Q: The target is a DUF1840 domain-containing protein from Rhodoferax sp. PAMC 29310.

Target sequence: MLYKFKSRNTGDIIMLQTHAEHILEIIGRDIANGNASQGILVSDQIPAAVAALQAAITDEDSARAAAVAQALANHEPPPKFSELALRQRAQPLIEMLGRCQKTGDDVVWGV

Starting minibinder: MREERIKRLLRALARAGSVEEMRRRLREFGFSDRDVEVIKEGSGFTLYFRSPSGKTMVFSTQEIKRALSSEDEEYYREMAEFLAAFFQ

A model of the two together, with the target as the first chain:
Amino acid sequence: MLYKFKSRNTGDIIMLQTHAEHILEIIGRDIANGNASQGILVSDQIPAAVAALQAAITDEDSARAAAVAQALANHEPPPKFSELALRQRAQPLIEMLGRCQKTGDDVVWGV
Amino acid sequence: MREERIKRLLRALARAGSVEEMRRRLREFGFSDRDVEVIKEGSGFTLYFRSPSGKTMVFSTQEIKRALSSEDEEYYREMAEFLAAFFQ
Repeated sequence: MLYKFKSRNTGDIIMLQTHAEHILEIIGRDIANGNASQGILVSDQIPAAVAALQAAITDEDSARAAAVAQALANHEPPPKFSELALRQRAQPLIEMLGRCQKTGDDVVWGV
Repeated sequence: MREERIKRLLRALARAGSVEEMRRRLREFGFSDRDVEVIKEGSGFTLYFRSPSGKTMVFSTQEIKRALSSEDEEYYREMAEFLAAFFQ
């Protein structure tokens, strides 16, 4: 299933279900049983959503950096991260949210 | 027709060893450098696809390989649905 995040006068952000659900969970949505398959993030909610995404990005970047530092301290090969960094995966949505915050527009998905 | 073209694209991208090779293979399938941003991430690549209508989707080469494995037909179908918009 593809999630399509939409806003007025912007292009859609399309994510595979597993990626979209991860991001929506970070934002605080209940993803169980497809409960987040559609929804709306009204413009007043956008600052909190962006803050939650940025905090999660910082946490992941710090955890990855710590893993690299630990490997170096142990004289081991640096870890390989098979998953795309959250910062990169979330970047298009964060840009959409930033525009919507500035314009007072909502973000919707599942429609 | 379209499904076979998408599978050939995915196989070609899964085997690319450099940004330059990835770019060349994308051009052979009709994607301009503007349509797709390619970033090297460790042993793989990240592809930011942007359609002419402004739709954006992001894949890694590991996700492409997963789609080709046939163990997750829904995952392949979702990726193929997005890519089909670029062949119109």

A: All structures and effects on binding described here are computed predictions, not measurements.

Q: What do the binder replacements E71D and Y75L do?

A: They are expected to reduce affinity, so the starting design remains the parent sequence. Binder Y75, in helix 4, rests against target L16, while loop residue E71 has no lasting contact. The new design cannot be placed reliably. Leucine may cover L16 less well than an aromatic ring, but the two effects are not separated.

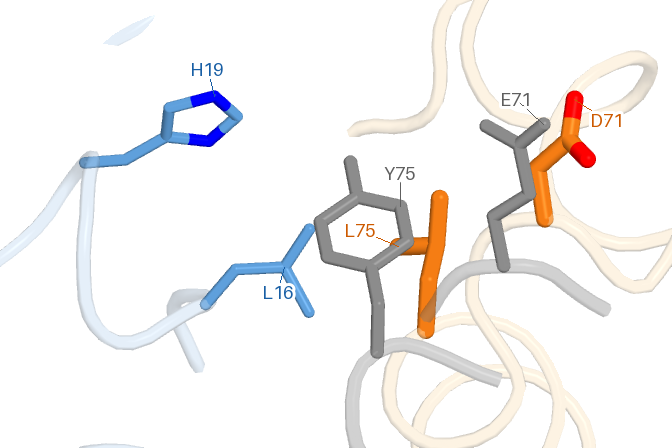
Y75L and E71D are shown with target L16 and H19, with old side chains gray, new ones orange and target residues blue. The close-ups each come from a single predicted structure, whose polar contacts are dashed; only those that persist from model to model count as bonds in the text.

Q: What about G42D with T56R?

A: Predicted affinity is higher, and this design becomes the parent sequence. In binder strand 3, R56 keeps threonine's backbone hydrogen bonds to target D12 and I14 and its contact with P92, and adds a salt bridge to E95. That charge pairing plausibly helps, since loop position 42 makes no stable contact before or after. Other contacts shift too: binder Y48 and V58 gain hydrogen bonds to target Q91 and R89, respectively, while binder E41, K55 and M57 lose some packing.

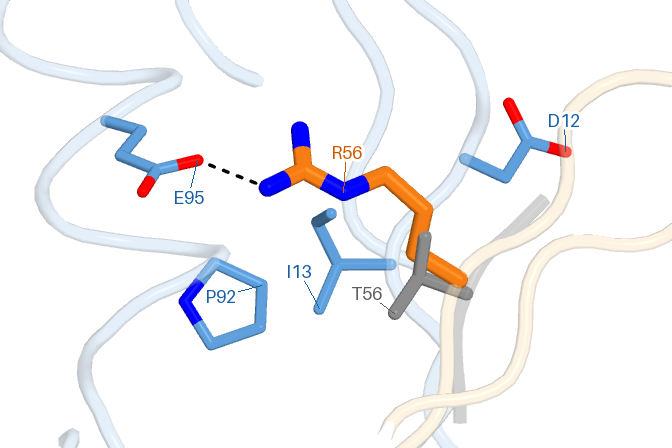
T56R is shown with target D12, I13, P92 and E95.

Q: How do M57L and E81D fare?

A: Predicted affinity is much lower, and neither is kept. In the parent sequence, M57 in strand 3 lies against target I14, and E81 in helix 4 grazes target L2. Both replacements look conservative, yet no dependable binding arrangement emerges. Leucine's branching or aspartate's shorter reach could be responsible.

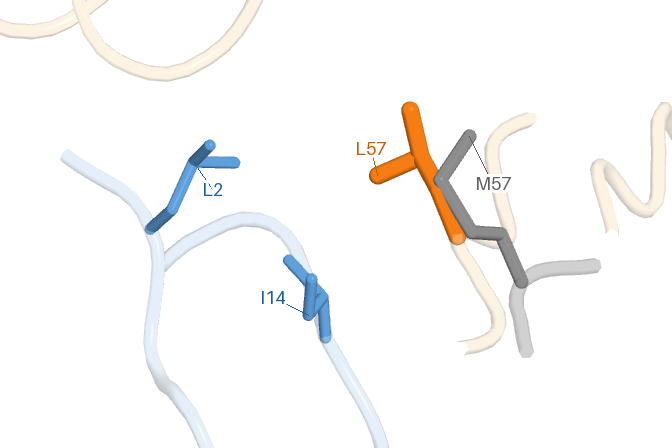
M57L is shown with target L2 and I14.

Q: And E63V alone?

A: It is expected to reduce affinity sharply and is dropped. Binder E63, in helix 3, forms a salt bridge with target R89, despite lying near the negatively charged target E83. Valine removes the charge, and the binder's placement becomes uncertain, suggesting that the attraction outweighs the repulsion.

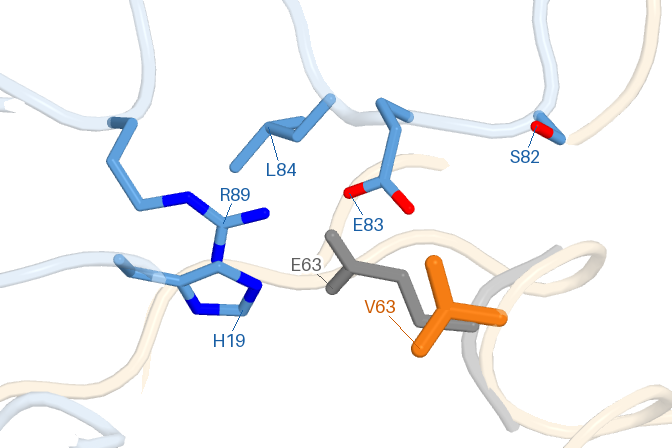
E63V is overlaid on the parent's pose near target E83 and R89.

Q: What happens with R56S?

A: Predicted affinity falls steeply, so R56 stays. Serine could in principle make the same backbone hydrogen bonds, but it has neither the length nor the charge for a salt bridge to target E95. This is an inference, as the modelled complex is unreliable.

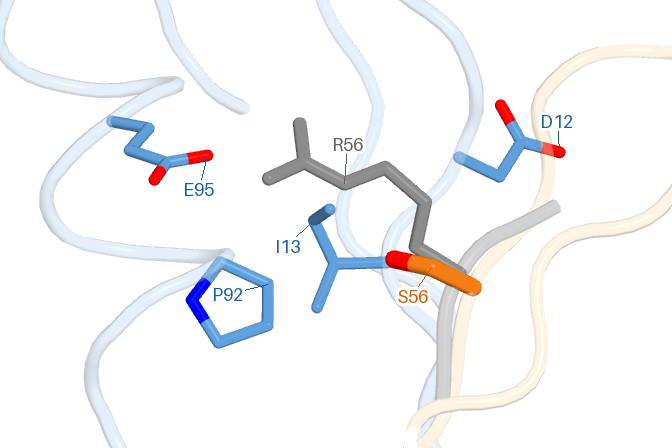
R56S is shown with target D12, I13, P92 and E95.

Q: What if R56K is combined with E63R?

A: That design has far lower predicted affinity and is set aside. Lysine preserves the positive charge that faces target E95, whereas arginine at binder position 63 would confront target R89 with a like charge. Repulsion is plausible, but with two replacements and no trustworthy structure, the cause stays open.

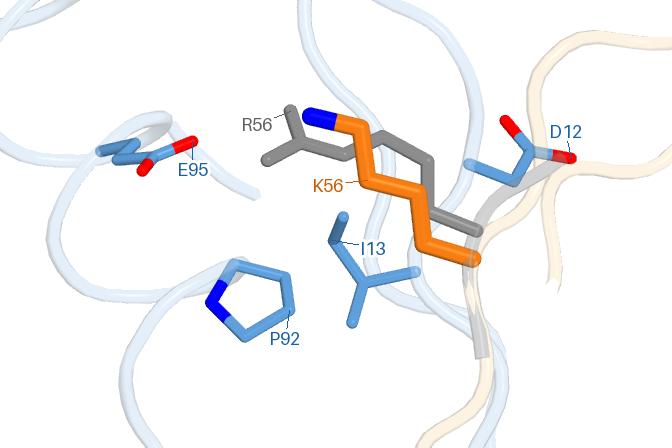
R56K is overlaid on the parent's pose near target P92 and E95.

Q: How does E63I compare with the parent sequence?

A: Its predicted affinity is much lower, and it is discarded. Isoleucine offers more hydrophobic surface than valine but cannot replace the salt bridge to target R89 either. The binder again has no well-defined position.

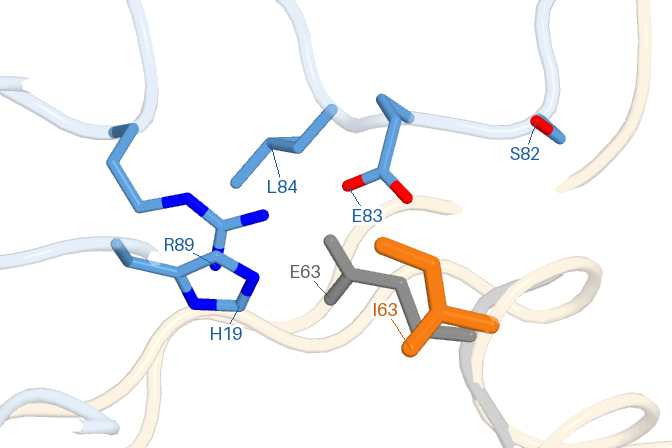
E63I is overlaid on the parent's pose near target E83, L84 and R89.

Q: What about E63M with F82Y?

A: Together they are expected to reduce affinity greatly, so the parent sequence stands. Methionine removes the charge paired with target R89. Tyrosine adds a hydroxyl to binder F82, which sits in helix 4 against the hydrophobic target residues L2, I14, M15 and L16. Either could hurt, and the complex is too uncertain to tell.

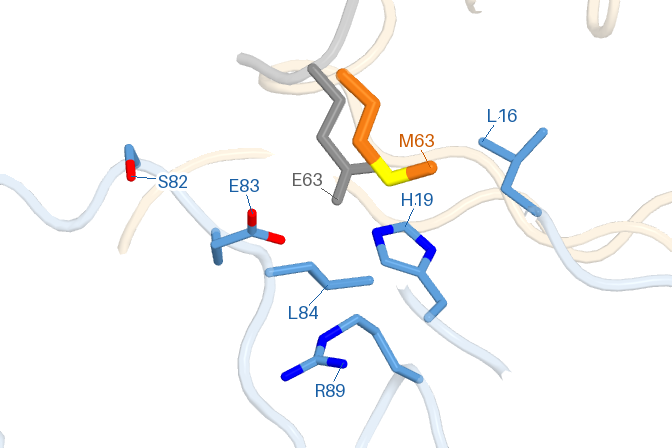
E63M is shown with target L16, H19, E83 and R89.

Q: And F82M by itself?

A: This replacement is expected to enhance affinity greatly, and it joins G42D and T56R in the parent sequence. Binder M82 still touches target L2 and L16, but loses the ring's contacts with I14 and M15 in this design. The contacts alone do not explain the gain. A flexible hydrophobic chain may fit this patch more comfortably than a rigid ring.

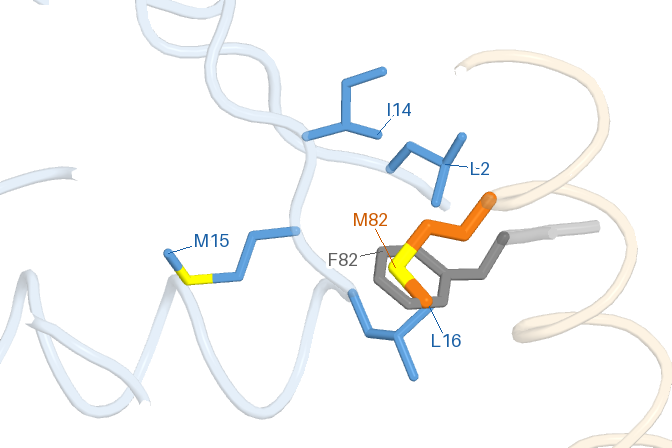
F82M is shown with target L2, I14, M15 and L16.

Q: What do K55F and R56K do?

A: Predicted affinity is far lower, and neither is carried forward. Binder F55 retains the contact with target I14 and adds one with D12. Binder K56 keeps arginine's backbone hydrogen bonds, its contact with target P92 and its salt bridge to E95. Nothing in these contacts accounts for the loss, so preserving them is no guarantee.

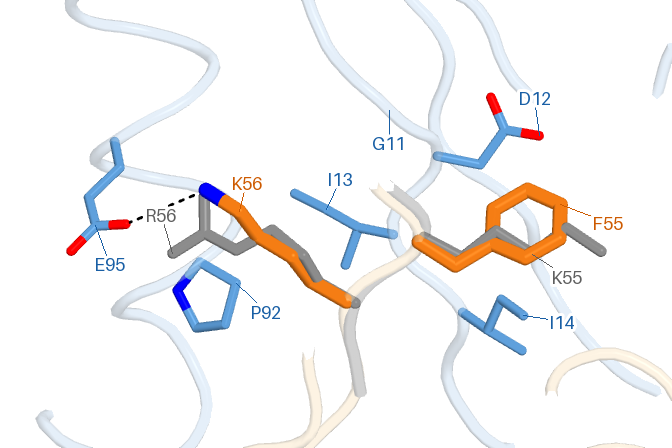
R56K and K55F are shown with target D12, I14, P92 and E95.

Q: How does E63A turn out?

A: A large drop in affinity is predicted, so E63 stays. In the parent sequence, this glutamate pairs with target R89 and hydrogen-bonds to the backbone of target L84. Alanine does neither, and the backbone of binder V58 also loses its hydrogen bond to R89. The glutamate may help hold that arginine in place for both partners.

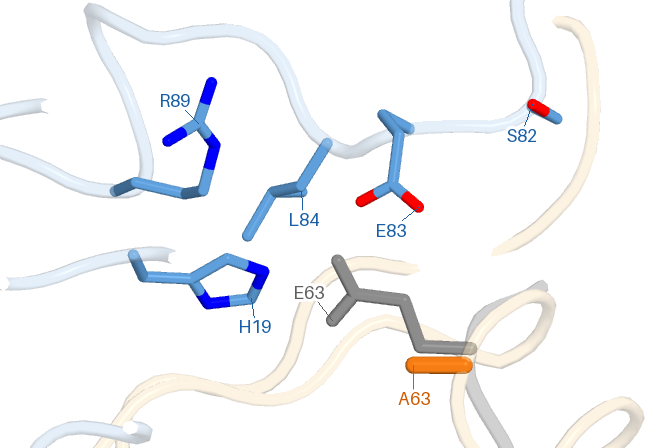
E63A is shown with target E83, L84 and R89.

Q: What about Y48S together with E63I?

A: Predicted affinity is much lower, and both are dropped. Binder Y48, in strand 2, lies along target Q88 and Q91 and hydrogen-bonds to Q91, which serine is probably too short to do. The design has no reliable placement, but E63I alone has that effect on an earlier parent sequence, so the cost of Y48S is unknown.

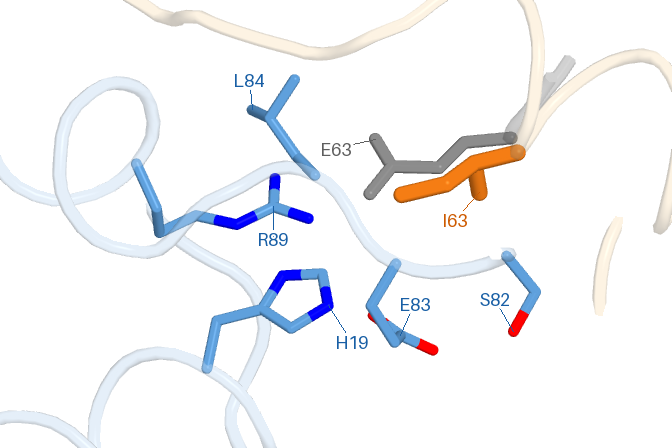
E63I is overlaid on the parent's pose near target H19, L84 and R89.

Q: What does E63V do now that the binder carries M82?

A: It is still expected to reduce affinity sharply and is not kept. Valine's side chain cannot make the polar bonds to target R89 and L84, and the complex is again poorly defined. The gain at binder position 82 apparently does not make the glutamate dispensable.

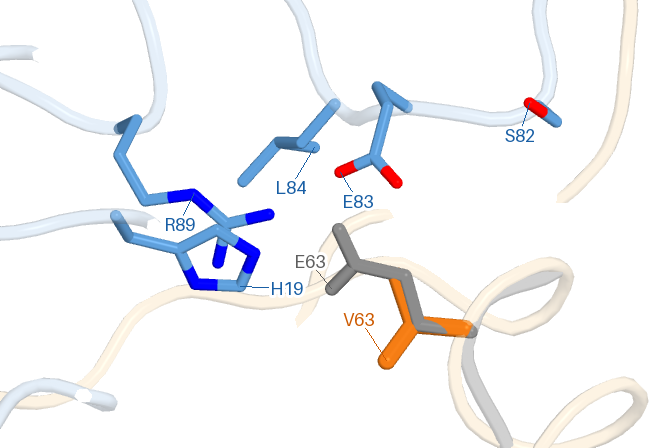
E63V is overlaid on the parent's pose near target E83, L84 and R89.

Q: How do R66P and M82A fare?

A: Predicted affinity drops greatly, leaving the parent sequence unchanged. Proline removes binder R66's salt bridge to target E83 and may distort helix 3. Alanine gives up methionine's contacts with target L2 and L16 and only brushes I14. Binder M57 gains contact with I14, but binder Y48 loses its hold on target Q88 and Q91. The loss cannot be assigned to either replacement alone.

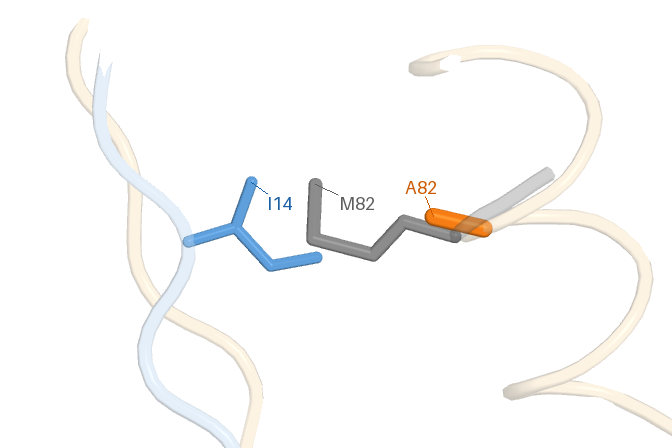
M82A is shown near target I14, with the old binder overlaid on the new pose.

Q: And I39E with E41A?

A: The pair is expected to enhance affinity, and both enter the parent sequence. Binder I39, in strand 1, has no persistent contact, whereas E39 forms a salt bridge with target R87 and a hydrogen bond with Q88. Alanine at loop position 41 gives up its predecessor's bond to Q88, and binder Y48 loses its hydrogen bond to target Q91. In effect, the carboxylate moves to where it reaches two partners, a likely explanation although neither replacement is tested alone.

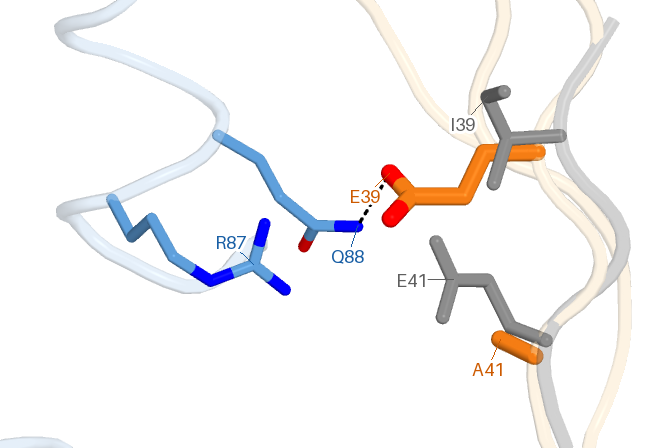
I39E and E41A are shown with target R87 and Q88.

Q: What happens with M22L and E37R?

A: Predicted affinity is about the same, so the parent sequence is retained. Binder position 22, in helix 2, does not engage the target with either side chain. Position 37, in strand 1, only skims target Q91 whichever charge it carries.

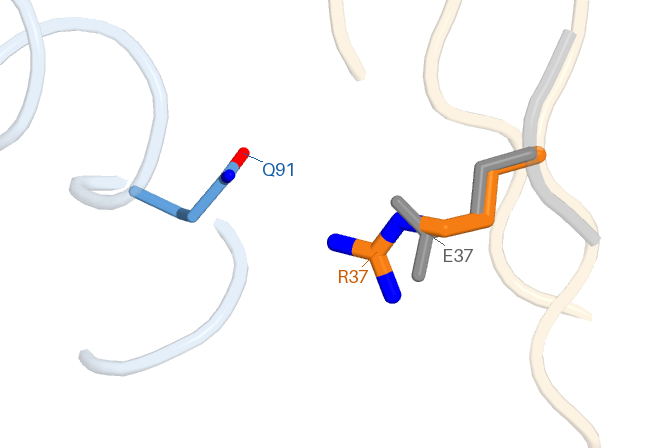
E37R is shown with target Q91.

Q: What if E37R comes with A80I?

A: Little change in affinity is expected, and neither is adopted. Here binder R37 hydrogen-bonds to target Q91, while position 80 in helix 4 still has no stable contact. Binder E39 loses its salt bridge to target R87, and binder M82 loses a contact it makes with target I14 in the current parent sequence. Gains and losses may cancel.

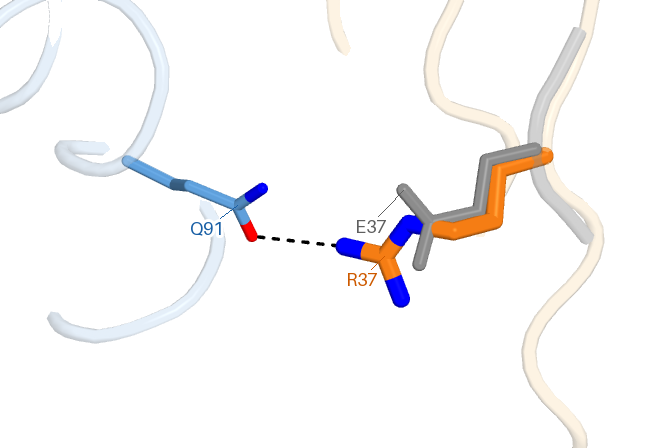
E37R is drawn beside target Q91.

Q: What does V58I do?

A: Predicted affinity is lower, so valine stays. Both residues, in binder strand 3, touch target P92 and bond through their backbone to target R89. With isoleucine, however, binder E39 loses its salt bridge to target R87, and binder Y48 no longer rests on target Q88. The extra carbon may nudge the sheet out of its preferred position.

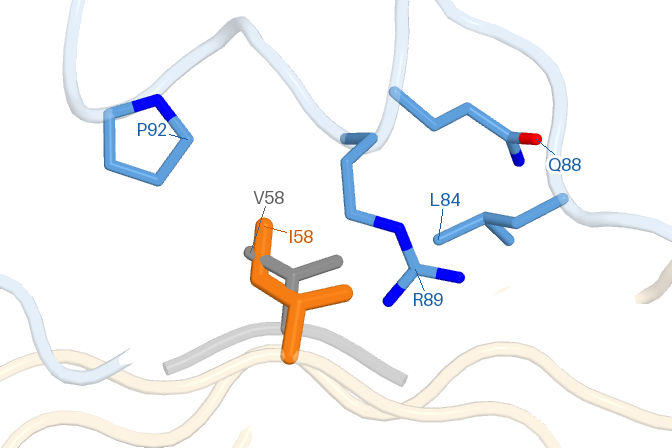
V58I is shown with target L84, Q88, R89 and P92.

Q: And S43N?

A: Predicted affinity is essentially unchanged, and the parent sequence stands. Serine in this binder loop has no regular partner, and asparagine makes only glancing contact with target F81, probably too little to matter.

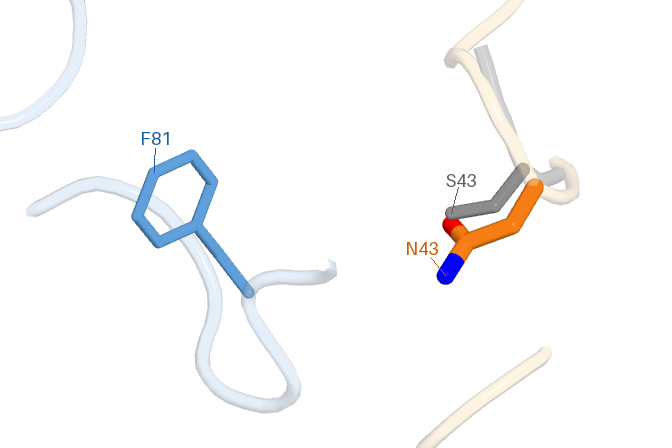
S43N is shown with target F81.

Q: Which design comes out best overall?

A: The one carrying I39E, E41A, G42D, T56R and F82M. Its predicted affinity is far higher than the starting design's, and its interface is modelled with confidence.

Final sequence: MREERIKRLLRALARAGSVEEMRRRLREFGFSDRDVEVEKADSGFTLYFRSPSGKRMVFSTQEIKRALSSEDEEYYREMAEMLAAFFQ

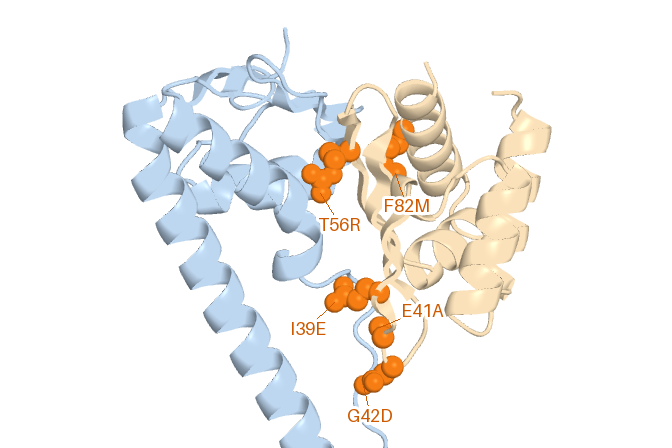
The final complex shows the target in pale blue and the binder in pale orange, with replaced side chains as orange spheres.

Q: What does this target want from a binder?

A: The predictions favor a binder strand that pairs with the backbone of target D12 and I14, surrounded by complementary charges. Binder R56, facing target E95, and binder E63, facing target R89, have the strongest support, since every design replacing either has much lower predicted affinity. Binder E39 and R66 add salt bridges to target R87 and E83, though their evidence comes from paired replacements.

For the hydrophobic patch of target L2, I14 and L16, the predictions favor methionine over phenylalanine at binder position 82, with binder Y75 alongside on L16. Binder Y48 covers target Q88 and Q91, and a compact valine at 58 suits target P92.

They argue against a nonpolar residue at binder position 63, serine at 56 and isoleucine at 58. More tentatively, they discourage proline at 66, alanine at 82 and even conservative replacements along the paired strand.